Designing a minibinder against PTS lactose/cellobiose transporter subunit IIA from Coriobacteriales

Target sequence: MAGQLGDKPLTEQEVTELCYQIISSVGTAKSLYIDSISKAQNYHFDEAQQLVKEGDEAFIKGRNAHLQLLAHNAKGQNIPINLLLIHAEDQLSDTETVRTLADKFIDVYRRLHQMEV

Starting binder: DDDDDDEDEEDREAERKEAREELFEALFELAEEAFPFFRSFFKNAKKVFSSSSSSDNDEVREVFKSEFAELTILLIFFVEVLFAVFDLLKNQ

Predicted structure:
């Protein structure tokens, strides 16, 4: 980490490592968001909200790894482009969508629960 | 007294109607978010699995297979929530 940040162009291997950090962190977030829907399906809404919070914490780690890529690009340094990088950025966007879906699922299950009582 | 009872039942009926409208609105908002997401997934799945093999494509395919399982679970939840809403409304 030290000596490779901000002052030198990222190598293809370093870009790959950041991409895997993004994919891993947002993958964890996605799993937690999906688990929150399962809890809401069983009307365990406090647990669902806790899982959403944990997902948000994991997502921030992925965003921070992505910010390292953006910081190098903003300094005009070349960033090697490959399919893995494109996929990692797609995963950030997809995970934000899954976060929104989890909120919408939980809202529907809350309303179902309220009507069943 | 009959007027008071009628007003209480009218209030309860209005509350039930509002609850049903809010449930349908929430379901509609879920569907609006879900439908383009699932369409985008299937479009990308066709592209990924029809590509020629390469090391970059192999890495993308492995990540995508993991996501496919997760997206399948989301589809199942979507279908199940539709049935749950239907079952609730059928029993009212």
């Amino acid at each position: 980490m030290a000596g490779q940040l901000g002052d030198k162009p990222l190598t293809e291997q370093e870009v790959t490592e950041l991409c895997y950090q993004i994919i891993s962190s947002v993958g964890t977030a996605k799993s937690l968001y999906i688990d929150s829907i399962s809890k809401a399906q069983n009307y365990h809404f406090d647990e669902a909200q806790q899982l959403v919070k944990e997902g948000d914490e994991a997502f921030i780690k992925g965003r921070n790894a992505h910010l390292q890529l953006l910081a190098h690009n903003a300094k005009g340094q070349n960033i090697p482009i490959n399919l893995l990088l494109i996929h990692a950025e797609d995963q950030l966007s997809d995970t934000e969508t899954v976060r929104t879906l989890a909120d919408k699922f939980i809202d529907v299950y809350r309303r179902l629960h309220q009507m069943e009582v | 007294d009959d007027d008071d009872d009628d007003e209480d039942e009218e209030d309860r009926e209005a509350e039930r109607k509002e609850a049903r409208e809010e449930l349908f609105e929430a379901l509609f908002e879920l569907a609006e978010e879900a439908f383009p997401f699932f369409r985008s997934f299937f479009k990308n799945a066709k592209k990924v699995f029809s590509s020629s093999s390469s090391s970059d494509n192999d890495e993308v395919r492995e990540v995508f297979k993991s996501e496919f399982a997760e997206l399948t679970i989301l589809l199942i939840f979507f279908v199940e929530v539709l049935f749950a809403v239907f079952d609730l409304l059928k029993n009212q």

All structures and outcomes here are model predictions, and none has been tested experimentally.

1. The binder edits are alanine 34 to lysine, aspartate 56 to phenylalanine and phenylalanine 77 to histidine. Together they lower predicted affinity sharply. Phe77 originally rests against target Ile37, Ser38, Gln41 and Phe105. A more polar ring may suit that patch less well, but the candidate has no reliable pose, so the cause stays open.

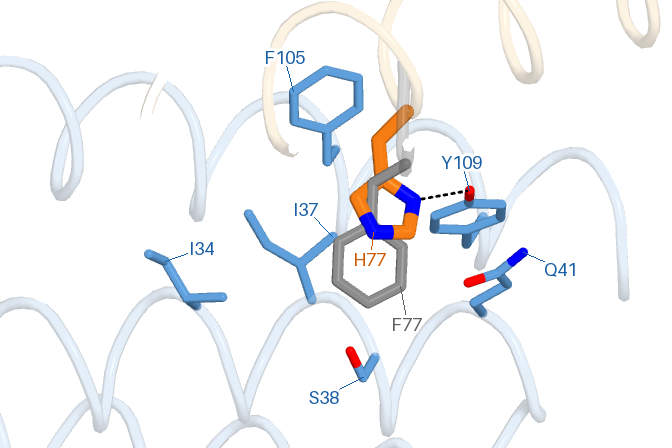
Phenylalanine 77 to histidine near target Ile37, Gln41 and Phe105, with the old side chain gray, the new one orange and target residues blue. Here and below, any dashes link polar atoms that lie close in one sampled model; the description keeps to bonds found in a majority of the models.

2. With leucine 30 to glycine, glutamate 33 to leucine and glutamate 59 to phenylalanine, modelled binding is greatly weakened. Binder Leu33 keeps the old contacts, and Phe59 reaches target Tyr20 and Ile23. Glycine, however, gives up Leu30's packing against target Lys104, Phe105 and Val108, plausibly leaving a hydrophobic gap.

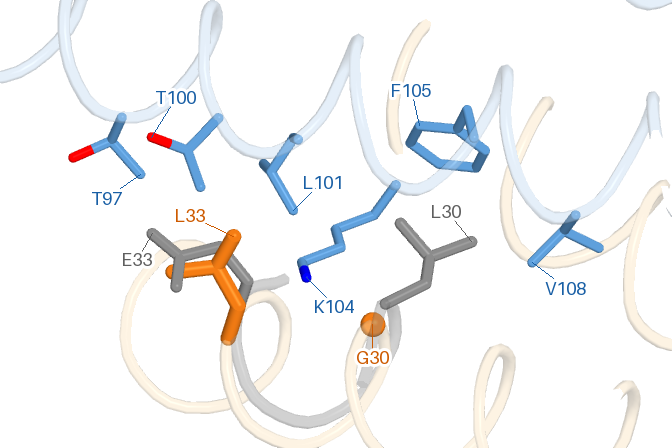
Leucine 30 to glycine and glutamate 33 to leucine, near target Leu101, Lys104 and Phe105.

3. Glutamate 22 to serine, glutamate 29 to asparagine and glutamate 70 to tyrosine give a binder predicted to be on par with the starting design, which stays. Salt bridges to target Arg111, Lys104 and Lys30 disappear. Hydrogen bonds from binder Ser22 to target Arg111 and from binder Tyr70 to target Ser31 may compensate.

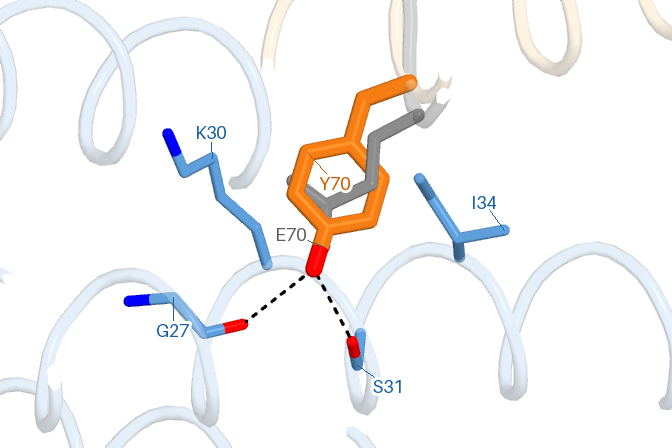
Glutamate 70 to tyrosine, near target Lys30, Ser31 and Ile34.

4. Alanine 19 to arginine, lysine 47 to arginine and valine 81 to histidine bring a predicted affinity gain, and all three are carried forward. Binder Arg47 forms a new salt bridge with target Asp90, while Arg19 only grazes the target. Like valine, His81 contacts target Phe105 and Tyr109, but it adds Ile37, Gln41 and a hydrogen bond to Tyr109. A polar ring plausibly suits this partly polar site. The pose also shifts, so no single edit can take the credit.

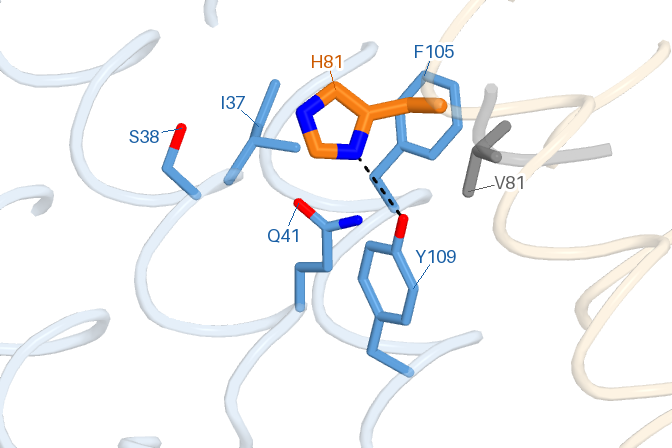
Valine 81 to histidine, near target Gln41, Phe105 and Tyr109, with the old binder laid onto the new pose.

5. The effect of leucine 30 to methionine, leucine 88 to isoleucine and glutamine 92 to aspartate is to reduce computed binding relative to the best design so far, now candidate 4. Binder Met30 keeps leucine's partners, and Asp92 stays peripheral. Ile88 holds target Leu112 but loses Tyr109, perhaps because its earlier branching shortens its reach.

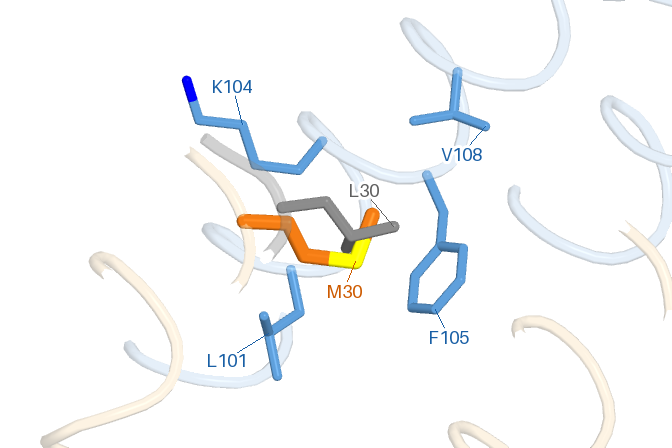
Leucine 30 to methionine, near target Lys104, Phe105 and Val108.

6. Given arginine 19 to leucine, glutamate 29 to arginine and arginine 47 to glutamate, binding is expected to fall steeply. Binder Leu19 gains packing on target Arg111 and Met115, but the charge reversals remove the salt bridges to target Lys104 and Asp90. Each reversed residue now shares its former partner's charge, a likely cost.

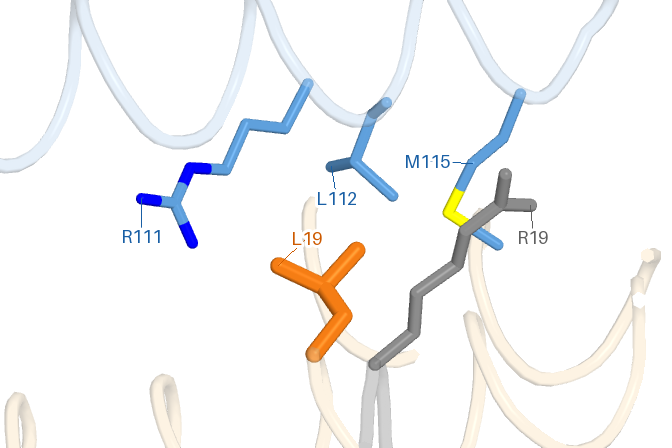
Arginine 19 to leucine, near target Arg111 and Met115, with the old binder laid onto the new pose.

7. Leucine 30 to alanine, phenylalanine 37 to methionine and phenylalanine 64 to methionine lower predicted affinity greatly. Binder Ala30 retains only target Phe105, and Met37 trades target Leu101 for Val98. Met64 gains target Leu83 and His87. As with glycine, a small residue at position 30 probably leaves the hydrophobic surface poorly covered.

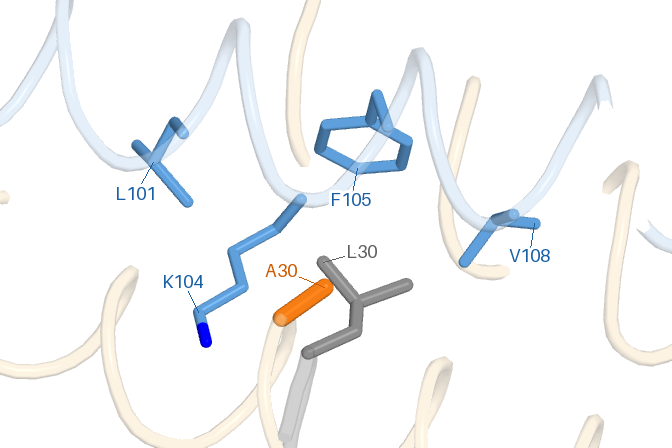
Leucine 30 to alanine, near target Lys104, Phe105 and Val108.

8. After alanine 26 to proline, glutamate 29 to threonine and glutamate 70 to aspartate, modelled binding is much weaker. Binder Thr29 touches target Lys104 without a salt bridge, and the shorter Asp70 loses both the bridge to target Lys30 and the hydrogen bond to Gln91. Binder Pro26 contacts target Arg111, but proline lacks a backbone amide hydrogen and may distort the helix.

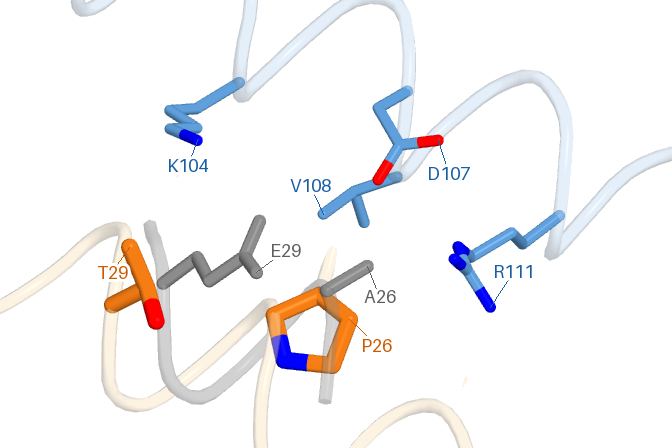
Alanine 26 to proline and glutamate 29 to threonine, near target Lys104 and Arg111.

9. Alanine 26 to lysine, valine 63 to tyrosine and glutamate 67 to tyrosine make a poorer predicted binder than the best design so far. The tyrosines add hydrogen bonds to target Asp90 and Asp94, but position 67 loses its bond to target His87. Binder Lys26 also puts positive charge beside target Arg111, and these costs may outweigh the additions.

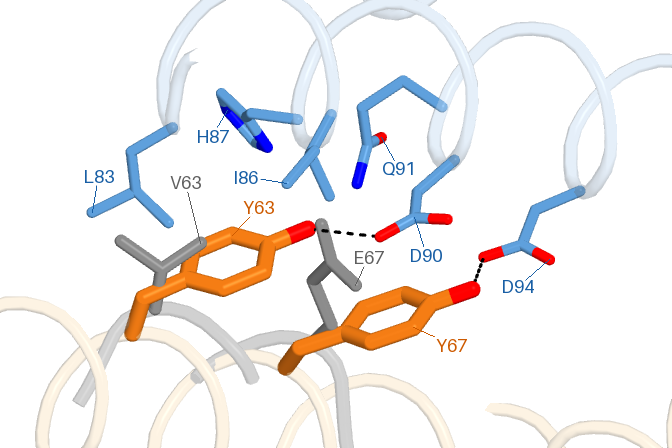
Valine 63 to tyrosine and glutamate 67 to tyrosine, near target His87, Asp90 and Asp94.

10. Leucine 27 to tyrosine, glutamate 29 to leucine and glutamate 67 to alanine give a predicted affinity loss. All three positions loosen: binder Tyr27 only brushes target Val108, Leu29 leaves target Lys104, and Ala67 cannot hydrogen bond to target His87. Any of these could contribute.

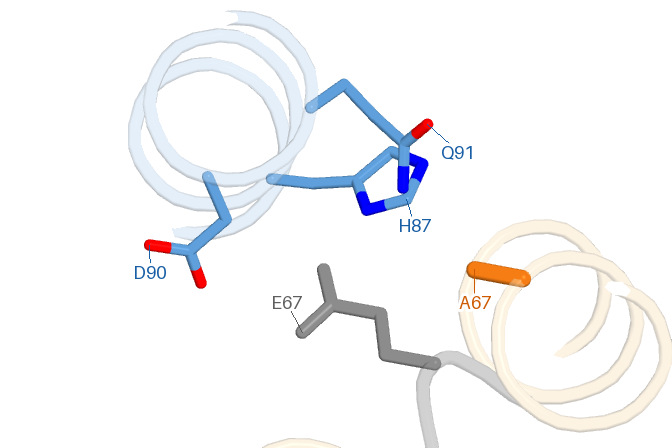
Glutamate 67 to alanine, near target His87, Asp90 and Gln91.

11. Glutamate 67 to serine, phenylalanine 78 to isoleucine and glutamine 92 to arginine reduce computed binding. Binder Ser67 keeps the hydrogen bond to target His87, and Arg92 gains a salt bridge with target Glu116. The smaller Ile78 loses target Val98, and binder Leu27 and Glu29 lose contacts too, so thinner packing may be responsible.

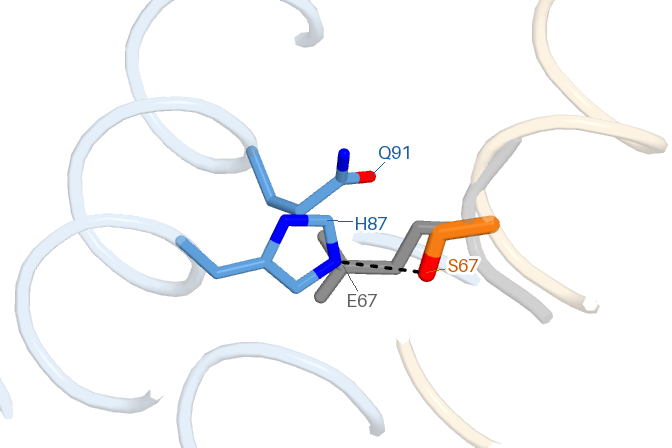
Glutamate 67 to serine, near target His87 and Gln91, with the old binder laid onto the new pose.

12. With leucine 23 to arginine, alanine 34 to glutamate and glutamate 67 to methionine, binding is expected to decrease sharply. Binder Arg23 abandons target Leu112 and Met115, and Met67 loses target His87. Binder Glu34 finds no lasting partner, where alanine sat close to target Leu101. Both new charges seem ill suited to their greasy surroundings.

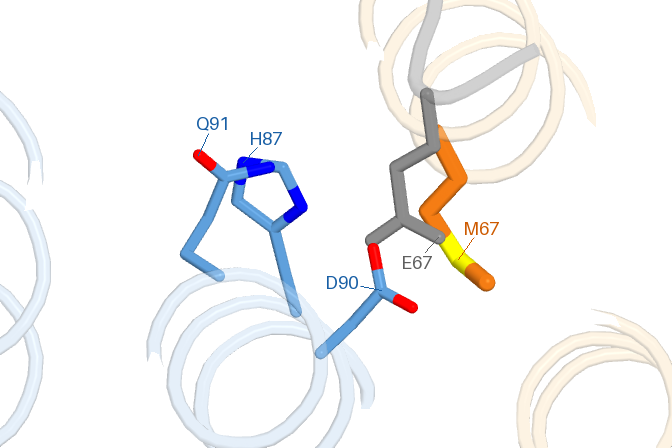
Glutamate 67 to methionine, near target His87, Asp90 and Gln91.

13. Arginine 20 to lysine, glutamate 22 to histidine and alanine 34 to asparagine lower predicted affinity by a wide margin. Binder Lys20 gains packing on target Met115, His22 loses the bridge to target Arg111, and Asn34 makes only glancing contact. These modest changes do not explain so large a drop, although a larger, polar residue at position 34 has again accompanied one.

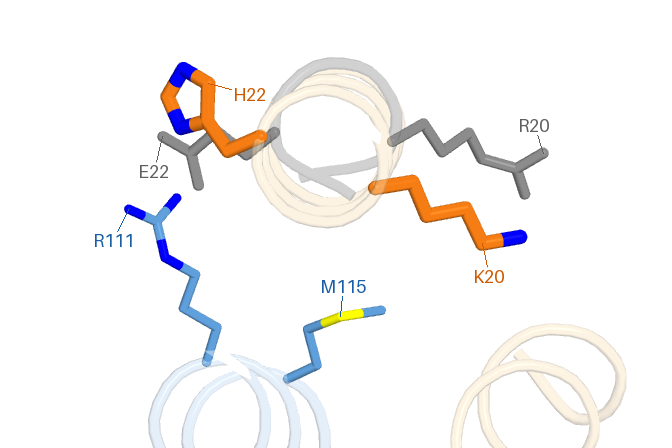
Arginine 20 to lysine and glutamate 22 to histidine, near target Arg111 and Met115, with the old binder laid onto the new pose.

14. Under alanine 26 to lysine, glutamate 29 to isoleucine and leucine 82 to histidine, modelled binding is severely weakened. No dependable pose emerges, so only the old contacts can guide us. The edits remove the acidic partner of target Lys104, replace a leucine lying against target Phe105, and may again bring positive charge near target Arg111.

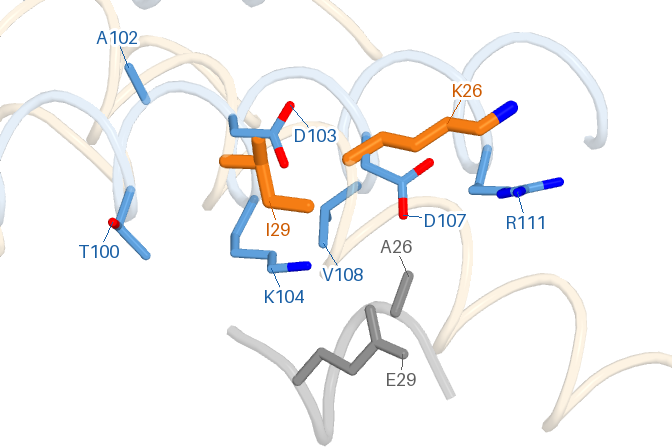
Alanine 26 to lysine and glutamate 29 to isoleucine, near target Lys104 and Arg111, with the variant laid onto the earlier design's pose.

15. Glutamate 22 to glycine, proline 36 to lysine and glutamate 80 to glutamine yield a better predicted binder, and all three are carried forward. Binder Gly22 gives up the bridge to target Arg111, and positions 36 and 80 have no stable target contact before or after. Binder Glu33 and Gln92 gain packing on target Leu101 and Leu112, respectively. The contacts explain little, though removing a proline may steady the first helix.

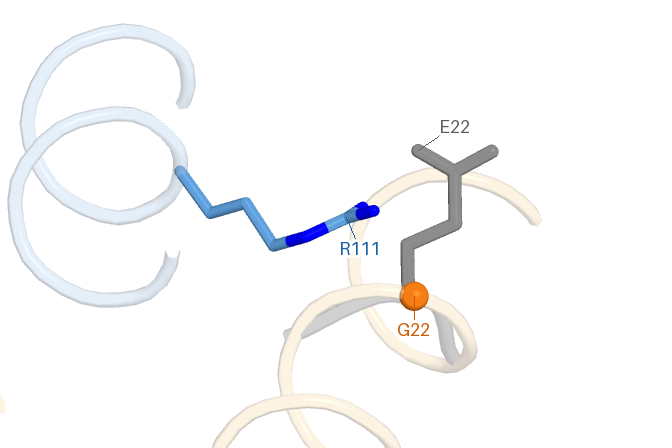
Glutamate 22 to glycine, near target Arg111.

16. Phenylalanine 37 to glutamine, phenylalanine 41 to asparagine and serine 51 to leucine leave predicted affinity about level with the best design so far, so they are not kept. Binder Gln37 loses target Leu101 but hydrogen bonds to Thr97. Binder Asn41 bonds to target Ser93, Asp94 and Thr97, and Leu51 reaches target Asn82, Leu83 and Ile86. These gains may offset the losses, which include binder Glu29's salt bridge.

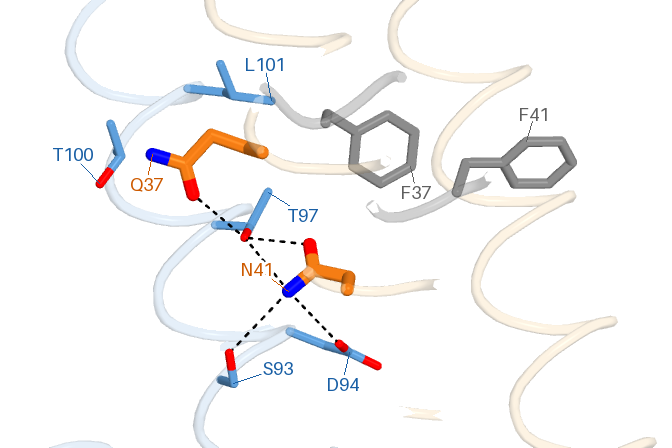
Phenylalanine 37 to glutamine and phenylalanine 41 to asparagine, near target Asp94, Thr97 and Leu101.

The best design overall is candidate 15, which includes candidate 4's edits and is predicted to bind far better than the start: DDDDDDEDEEDREAERKERREGLFEALFELAEEAFKFFRSFFKNAKRVFSSSSSSDNDEVREVFKSEFAELTILLIFFVQHLFAVFDLLKNQ

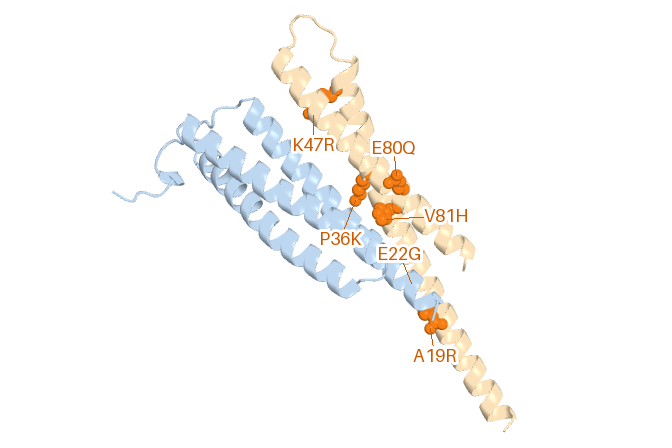
The final complex, with the target pale blue, the binder pale orange and side chains that differ from the start as orange spheres.

Because edits always came in groups, preferences at single positions are inferences. The predictions favor two binder helices covering the target's hydrophobic stretch of Leu101, Phe105, Val108, Tyr109 and Leu112. The binder does this with leucines at 23, 27, 30, 82 and 88, Val85, and phenylalanines at 37 and 78, while Leu74 and Phe77 cover target Ile34. Position 37 may tolerate a polar residue when other contacts are added.

Around this core, the predictions favor matched polar partners: binder Arg47 for target Asp90, His81 for Tyr109, Glu67 for His87, Glu70 for Lys30 and Glu29 for Lys104. The salt bridge from binder position 22 appears dispensable. They disfavor shrinking binder Leu30, putting charge at 23, replacing Ala34 with larger polar residues, placing lysine or proline at 26, and reversing the charges at 29 and 47.